The target is a FabA-like domain-containing protein from Methylomagnum ishizawai.

Target sequence: MEFTIPQQHPALAGHFPGRPIVPGVVVLDEVLALLARIEPARRVSGIVSAKFTGILAPGEACRVEFEPRADGGVRFICVAAGRPIASGLLALLPP

Starting minibinder sequence: SRLLEIFLDDLKRYPEMSPAAYINYLKPWVIFYARRMGVRRVSASAEGDTLVLTLNGREQRFPVGERGSPEALENAERFIRAVEEEVRR

The predicted pose of the binder on its target:
Amino acid sequence: MEFTIPQQHPALAGHFPGRPIVPGVVVLDEVLALLARIEPARRVSGIVSAKFTGILAPGEACRVEFEPRADGGVRFICVAAGRPIASGLLALLPP
Amino acid sequence: SRLLEIFLDDLKRYPEMSPAAYINYLKPWVIFYARRMGVRRVSASAEGDTLVLTLNGREQRFPVGERGSPEALENAERFIRAVEEEVRR
Repeated sequence: MEFTIPQQHPALAGHFPGRPIVPGVVVLDEVLALLARIEPARRVSGIVSAKFTGILAPGEACRVEFEPRADGGVRFICVAAGRPIASGLLALLPP
Repeated sequence: SRLLEIFLDDLKRYPEMSPAAYINYLKPWVIFYARRMGVRRVSASAEGDTLVLTLNGREQRFPVGERGSPEALENAERFIRAVEEEVRR
């Protein structure tokens, strides 16, 4: 699954002229939205961890991979143009 | 809290921000935090250096303060308590 952030996104205003950078919370919002499309019957009960390791530019496609865990949680990994962007672990309520 | 730790780790990636950039960076974080804690209706806007939040229809104002200052920490704590109060209503 993929997402992109438009250049006019409100969170980007003043975020370095000539070098816009997507904040980590915007990436998290998109990850949660994508998961809700895949698992509409399950609700995220918490964000166990998240790490932001790379810079995502507006307009850049960000690929999200979800890995189910034995405990019922889901790991996410975000990559753009071969660069790691973010990763983390989500706790989900049972269906 | 885990959300606060995640926010602080993200913030470290931006060593310098103008005041306008900082308040625009904060808006999605405060909305995200309030929603994750259970507030149903959240909006945020900026008036100068003040975040104006509506939490379940109740307006609250949080001066942002200089990043890293004691005033900014105190205002962040006020925000967290305001969210907790709204969740308990």

However plausible they seem, all the structures and binding effects here are computed, not measured.

## Mutant 1: position 17

With leucine in place of the binder's Met17, predicted affinity is compromised relative to the starting design, our baseline. This loop methionine only grazes the target's His15 and Phe16, yet with leucine the complex cannot be modelled reliably. Such light contacts hardly explain the loss, though a branched side chain may fit the loop less easily. Methionine stays.

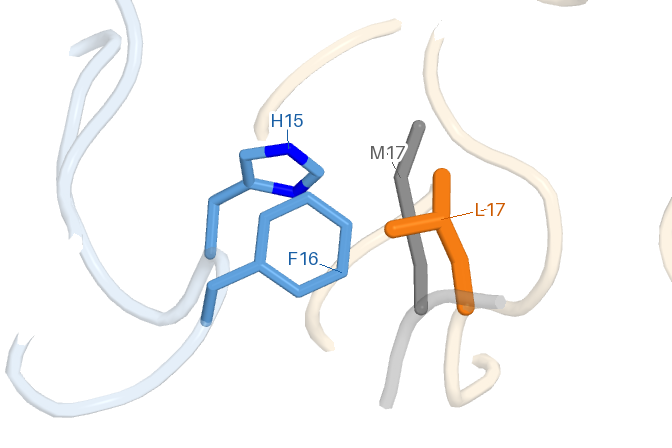
Leucine (orange) in place of the binder's Met17 (gray), with the target's His15 and Phe16 (blue). Each close-up shows one of several predicted models, with close polar atoms joined by dashes; some don't hold up in repeat predictions, and the text doesn't count them.

## Mutant 2: position 14

The mutant with arginine in place of Tyr14, set against the baseline, is a far weaker predicted binder. From its binder loop, the tyrosine lies against the target's Phe16 and Ile21 and hydrogen-bonds to the backbone of Val22. Arginine yields no dependable binding geometry, presumably because this greasy patch offers little to a charged group. The baseline stands.

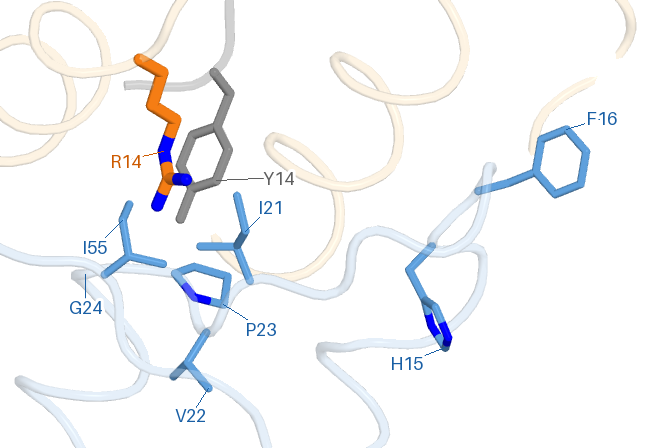
Arginine in place of Tyr14, with target residues including Phe16, Ile21 and Val22.

## Mutant 3: positions 14 and 28

Leucine in place of Tyr14, together with phenylalanine in place of Pro28, renders the binder neither appreciably more nor less potent in predicted binding. Leucine gives up the tyrosine's contacts and settles against the target's Pro23. In the binder's second helix, phenylalanine keeps the proline's contacts with target Ala11 and Val25 and adds His9 and Val26. The binder's Asp10 also gains a hydrogen bond to the target's Val25 backbone.

Gains may be offsetting losses, but we cannot separate the two substitutions. Neither is kept.

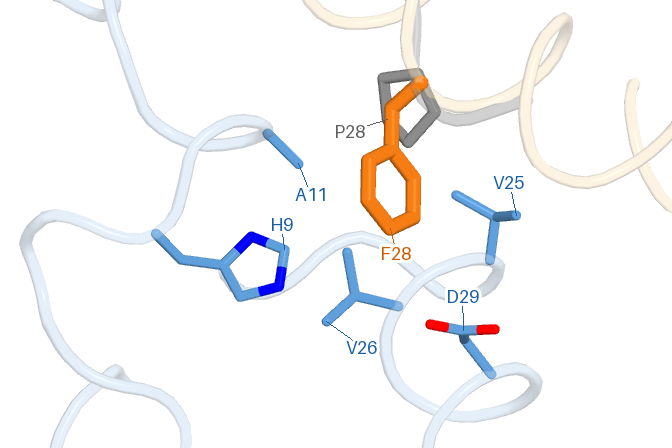
Phenylalanine in place of Pro28, with target residues including His9, Ala11, Val25 and Val26.

## Mutant 4: position 32

Following substitution of histidine in place of Phe32, the binder is predicted to bind much more weakly. The phenylalanine projects from the second helix to meet Val25, Leu28, Asp29 and Leu32 on a target helix, and Ile47 on a target strand. With histidine, the binder's placement becomes uncertain. A smaller, polar ring probably makes a poor filling for this mostly hydrophobic site, and phenylalanine stays.

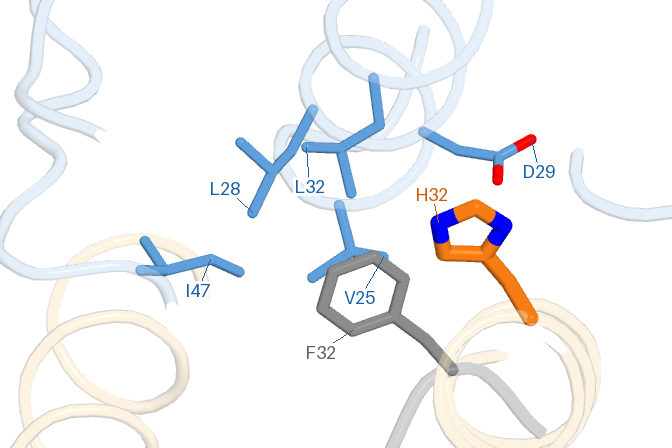
Histidine in place of Phe32, with the target's Val25, Leu28, Asp29, Leu32 and Ile47.

## Mutant 5: position 6

The mutant with methionine in place of Ile6 should, by prediction, bind less tightly than the baseline. Isoleucine, in the binder's first helix, rests on the target's strand residues Ala50 and Phe52. Methionine keeps Ala50 but trades Phe52 for Ile47, while the binder's Asp9 picks up a hydrogen bond to the target's Phe52 backbone. That exchange does not obviously account for the loss, although a flexible side chain may cost more to fix in place. We keep isoleucine.

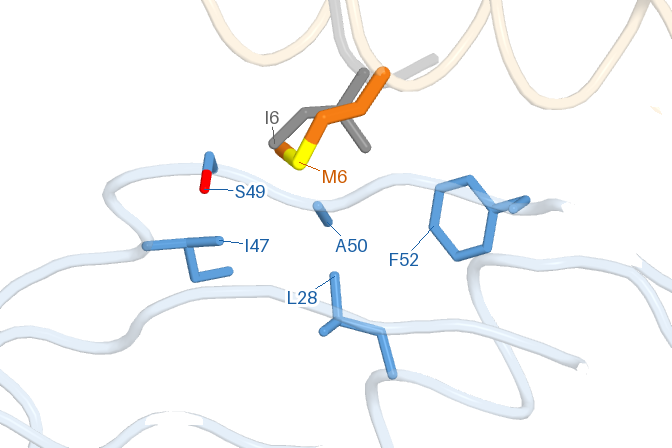
Methionine in place of Ile6, with target residues including Ile47, Ala50 and Phe52.

## Mutant 6: position 14

Put simply, serine in place of Tyr14 makes the modelled binder stick less tightly. Serine holds no lasting contact with the target, so the ring packing and backbone hydrogen bond both go, and the binder's Phe32 loses target Leu32 as well. New contacts from binder Asp9 to target Phe52 and binder Pro15 to target Ile21 do not compensate. A hydroxyl on so short a side chain apparently cannot stand in for tyrosine, which stays.

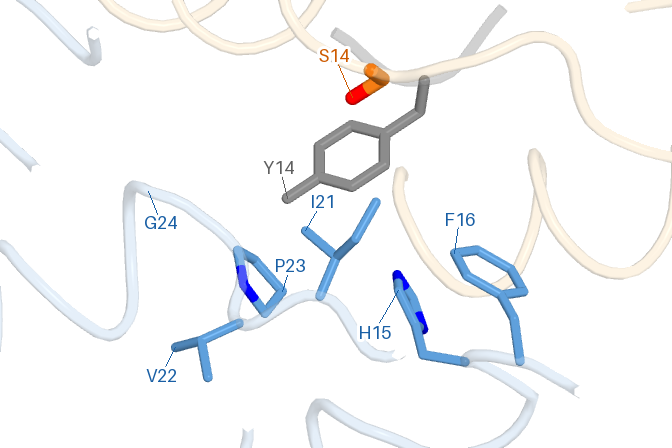
Serine in place of Tyr14, with target residues including Phe16, Ile21 and Val22.

## Mutant 7: position 6

With aspartate in place of Ile6, predicted affinity is severely compromised. Where isoleucine covers the target's Ala50 and Phe52, aspartate leaves no credible docked arrangement. The likely problem is the cost of stripping water from a carboxylate to set it against nonpolar side chains. The baseline is unchanged.

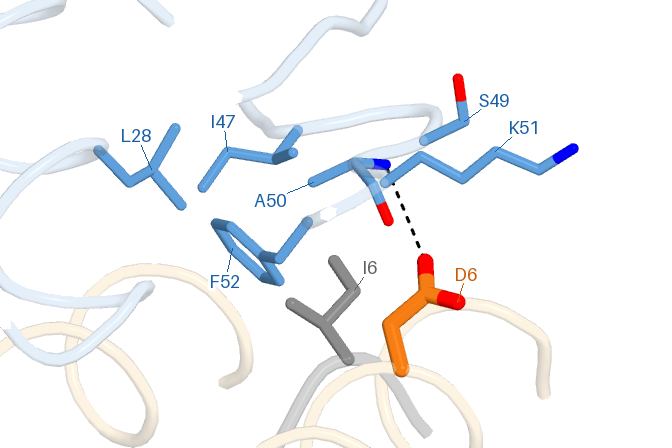
Aspartate in place of Ile6, with target residues including Ala50 and Phe52.

## Mutant 8: position 32

The mutant with leucine in place of Phe32 is a much weaker predicted binder than the baseline. As with histidine, the complex is too uncertain for us to read new contacts. Leucine is thoroughly hydrophobic, so polarity cannot be the whole story here. I infer that spanning the target's Val25, Leu28, Leu32 and Ile47 takes the size and flat face of the phenyl ring, which we retain.

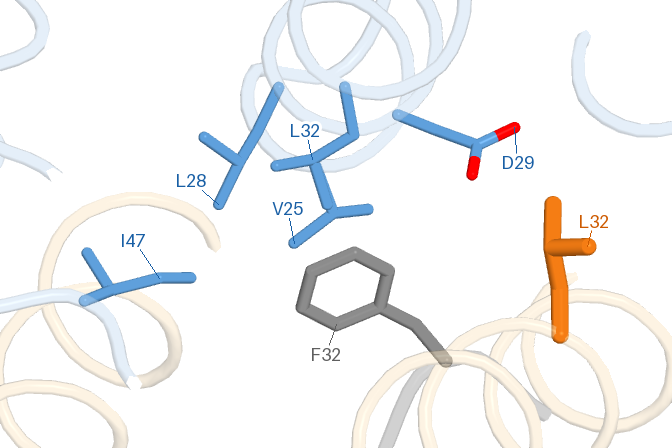
Leucine in place of Phe32, with the target's Val25, Leu28, Asp29, Leu32 and Ile47.

## Mutant 9: position 14

Alanine in place of Tyr14 renders the binder less potent in predicted binding. Its methyl group just brushes the target's Ile21, losing the tyrosine's hold on Phe16 and Val22. The binder's Asp9, Arg13 and Pro15 gain contacts with target Phe52, Gly54 and Phe16 respectively, but not enough to recover. Taken with the earlier mutants, this suggests the position needs uncharged bulk. Tyrosine remains.

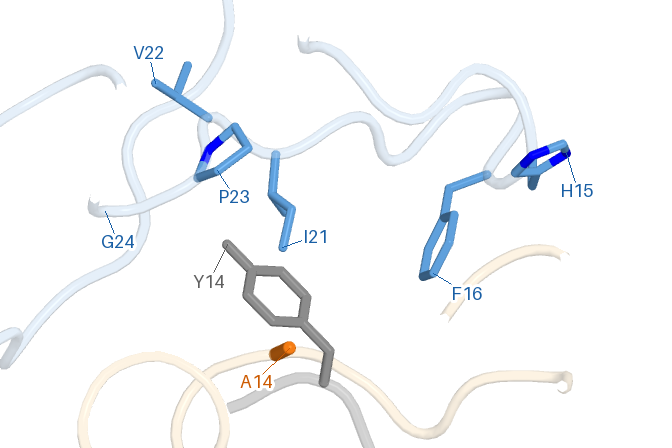
Alanine in place of Tyr14, with target residues including Phe16, Ile21 and Val22.

## Mutant 10: position 3

With phenylalanine in place of Leu3, the binder is predicted to bind more strongly. Curiously, leucine touches the target's Ile47 from the first helix, whereas phenylalanine makes no persistent target contact. The gains are elsewhere: binder Ile6 reaches target Ser49, binder Asp9 hydrogen-bonds to the target's Phe52 backbone, and binder Pro15 meets target Phe16.

The ring may alter how the helix sits, but similar gains appear in weaker mutants, so the contacts leave the result largely unexplained. This mutant becomes the baseline.

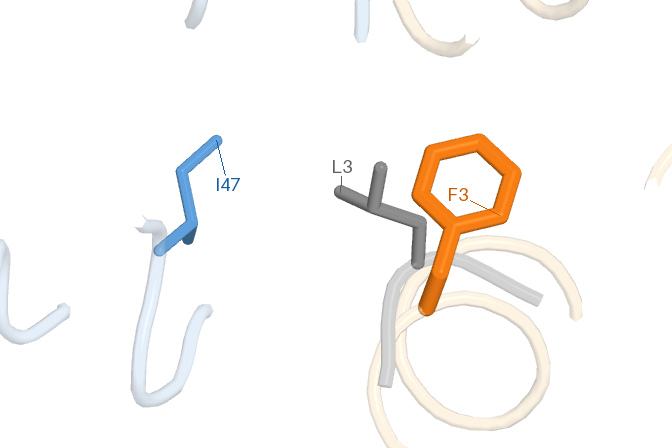
Phenylalanine in place of Leu3, with the target's Ile47.

## Mutant 11: position 24

The mutant with histidine in place of Asn24 is expected to bind less tightly than the new baseline. In the second helix, asparagine now only skims the target's Ala11, Ala13 and His15, and histidine skims the last two. However, binder Pro15 loses target Phe16, and the backbone of binder Ala21 loses its hydrogen bond to target His15. The larger ring may nudge the binder away from this target loop. Asparagine stays.

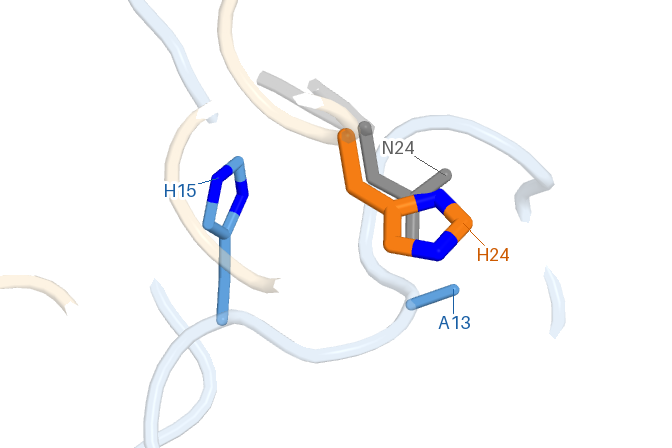
Histidine in place of Asn24, with the target's Ala13 and His15.

## Mutant 12: positions 13 and 36

Put simply, tryptophan in place of Arg13, with threonine in place of Arg36, makes the modelled binder stick more tightly. In the first helix, Arg13 leans on the target's Phe52 and hydrogen-bonds to the Gly54 backbone. Tryptophan spreads across Phe52, Thr53, Gly54 and Ile55 and bonds to the Phe52 backbone instead. The binder's Lys12 also gains a bond to that backbone, while its Pro15 loses target Phe16.

In the second helix, threonine exchanges the arginine's contacts with target Leu32 and Val44, including a backbone hydrogen bond, for Gly46 and Ile47. The broad indole is an attractive explanation, but either substitution could be responsible. Both enter the baseline.

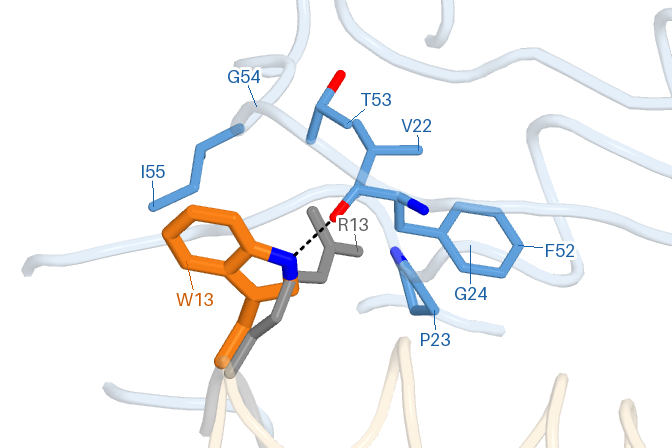
Tryptophan in place of Arg13, with target residues including Phe52, Thr53, Gly54 and Ile55.

## Mutant 13: position 13

With isoleucine in place of Trp13, predicted affinity falls sharply. Isoleucine still touches the target's Phe52 and Ile55, but it misses Thr53 and Gly54, and its side chain cannot hydrogen-bond. Binder Lys12 also loses its bond to target Phe52, and binder Thr36 loses target Ile47. Hydrophobicity alone seems insufficient: the site probably rewards reach and a hydrogen-bond donor, which tryptophan and arginine both offer. Tryptophan stays.

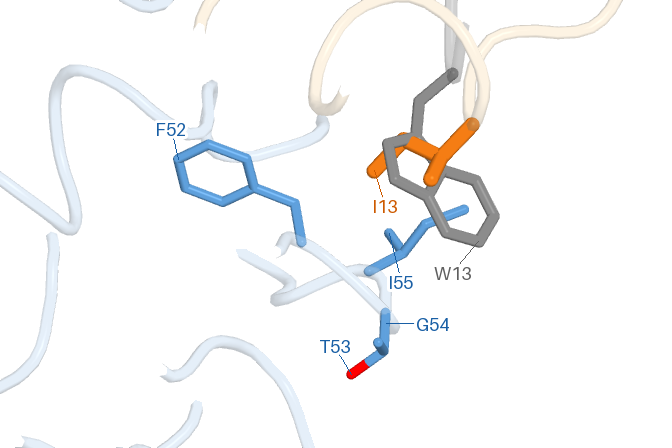
Isoleucine in place of Trp13, with the target's Phe52, Thr53, Gly54 and Ile55.

## Mutant 14: positions 16 and 25

The mutant with phenylalanine in place of Glu16 and leucine in place of Tyr25 is a weaker predicted binder than the baseline. The loop glutamate lies at the fringe of the target's Phe16, and its replacement finds no stable partner. In the second helix, tyrosine contacts target His15 and Pro23, whereas leucine keeps only Pro23.

The binder's Asp9 and Asp10 gain some packing, but its Trp29 and Thr36 lose some. Losing the ring against target His15 may matter, though the pairing prevents us from assigning blame. Neither substitution is kept.

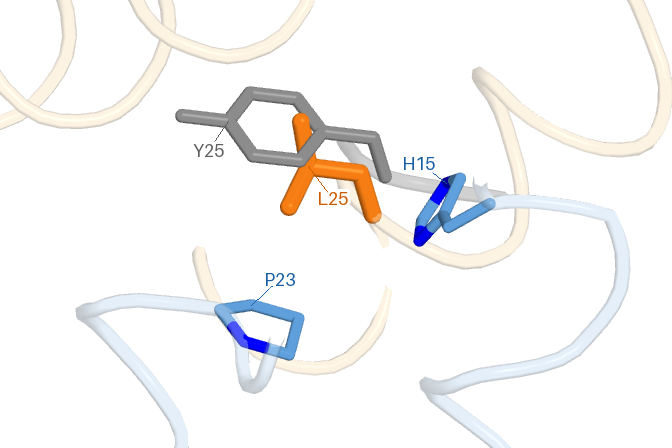
Leucine in place of Tyr25, with the target's His15 and Pro23.

## Mutant 15: positions 28 and 36

Isoleucine in place of Pro28, combined with phenylalanine in place of Thr36, renders the binder less potent in predicted binding. Isoleucine touches the target's Val25 just as proline does. Phenylalanine keeps the threonine's contacts with target Gly46 and Ile47 and adds Leu32 and Val44, while binder Ile6 loses target Ser49. The broader contact brings no net benefit, and these contacts do not reveal which substitution is costly. The baseline holds.

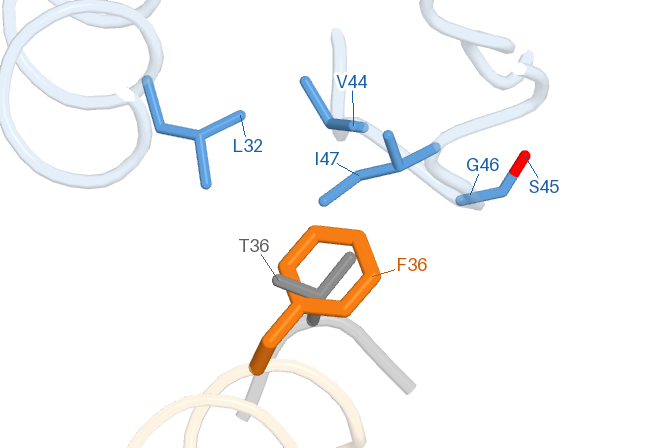
Phenylalanine in place of Thr36, with target residues including Leu32, Val44, Gly46 and Ile47.

## Mutant 16: position 21

With glutamate in place of Ala21, the binder is predicted to bind about as strongly as before. Alanine, in the second helix, makes only glancing contact with the target's Gly14 and His15. Glutamate does the same and also grazes Phe16, while binder Asp9 loses target Lys51. At this edge of the interface the charge can probably stay in water. With no clear gain, alanine remains.

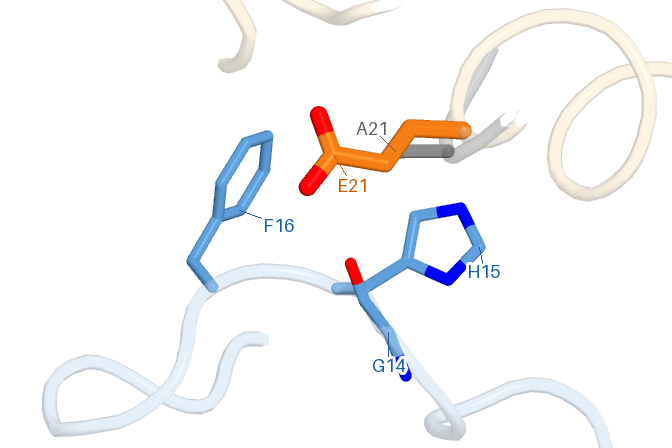
Glutamate in place of Ala21, with the target's Gly14, His15 and Phe16.

## Mutant 17: position 29

The mutant with tyrosine in place of Trp29 is expected to bind less tightly than the baseline. From the second helix, tryptophan bridges the target's helical Gly24, Val25 and Leu28 and its strand residue Phe52. Tyrosine retains only Val25, though it adds a hydrogen bond to that residue's backbone, and binder Thr36 loses target Ile47. The new bond apparently cannot repay the lost nonpolar coverage, so tryptophan stays.

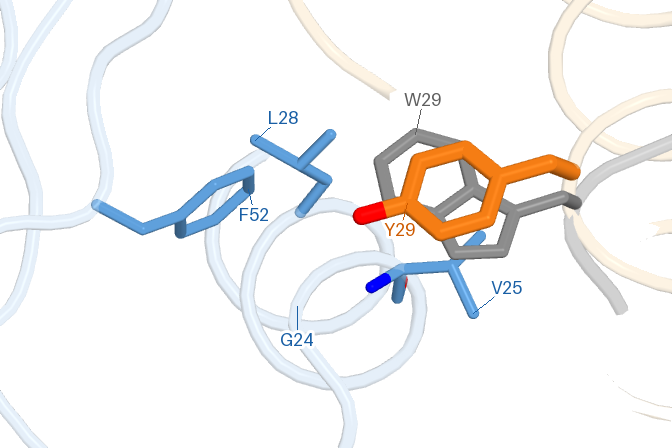
Tyrosine in place of Trp29, with the target's Gly24, Val25, Leu28 and Phe52.

## Mutant 18: position 6

Put simply, tyrosine in place of Ile6 makes the modelled binder stick more tightly. In this baseline, isoleucine contacts the target's Ile47, Ser49, Ala50 and Phe52. Tyrosine keeps Ile47 and Ala50, releases the other two, and reaches Leu28 on the target helix. A rigid ring may fill the space between helix and strand better than isoleucine or methionine, without aspartate's charge, although those last two were tried in the starting design. Tyrosine is carried forward.

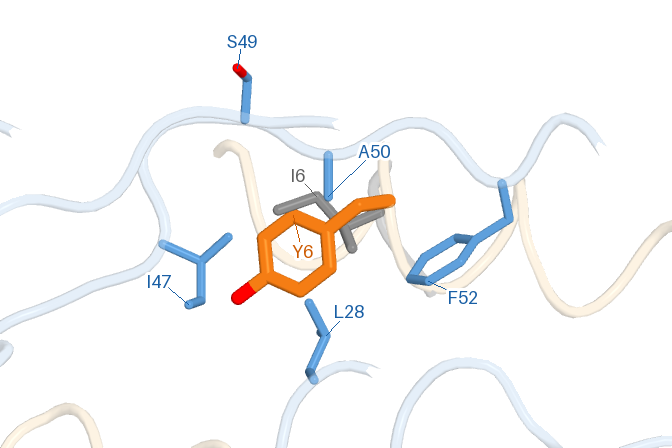
Tyrosine in place of Ile6, with target residues including Leu28, Ile47 and Ala50.

## What this target wants

The best design overall carries phenylalanine in place of Leu3, tyrosine in place of Ile6, tryptophan in place of Arg13 and threonine in place of Arg36. Its modelled interface is confident, and its predicted binding is far better than the starting design's.

Final sequence: SRFLEYFLDDLKWYPEMSPAAYINYLKPWVIFYARTMGVRRVSASAEGDTLVLTLNGREQRFPVGERGSPEALENAERFIRAVEEEVRR

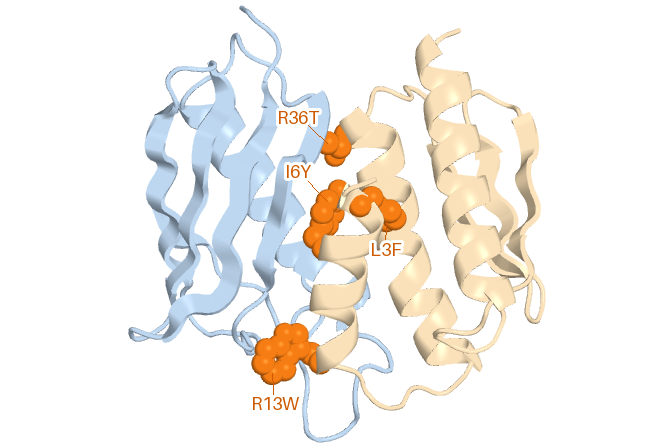
The final complex, with the target pale blue, the binder pale orange and the side chains that differ from the start as orange spheres.

The predictions favor large aromatic side chains on the hydrophobic surface formed by the target's Val25, Leu28, Ile47, Ala50 and Phe52. The binder's Tyr6, Trp29 and Phe32 cover it, with Thr36 alongside. They also favor the binder's Trp13 across target residues 52 to 55, and its Tyr14 and Met17 against the loop bearing target Phe16. Binder Tyr25 covers target His15 and Pro23, though it is never tested alone.

Among the polar contacts, the favored design relies on the target's backbone: binder Asp9, Lys12 and Trp13 bond to Phe52, binder Asp10 to Gly24, and binder Tyr14 to Ile21. Phenylalanine is preferred at binder position 3, perhaps indirectly, and position 21 tolerates a charge.

The predictions argue against aspartate or methionine at binder position 6, arginine or very small residues at 14, leucine at 17, histidine at 24, and the smaller replacements tried for Trp13, Trp29 and Phe32. They favor a ring that fits its site, and added bulk or contact is no guarantee of tighter predicted binding.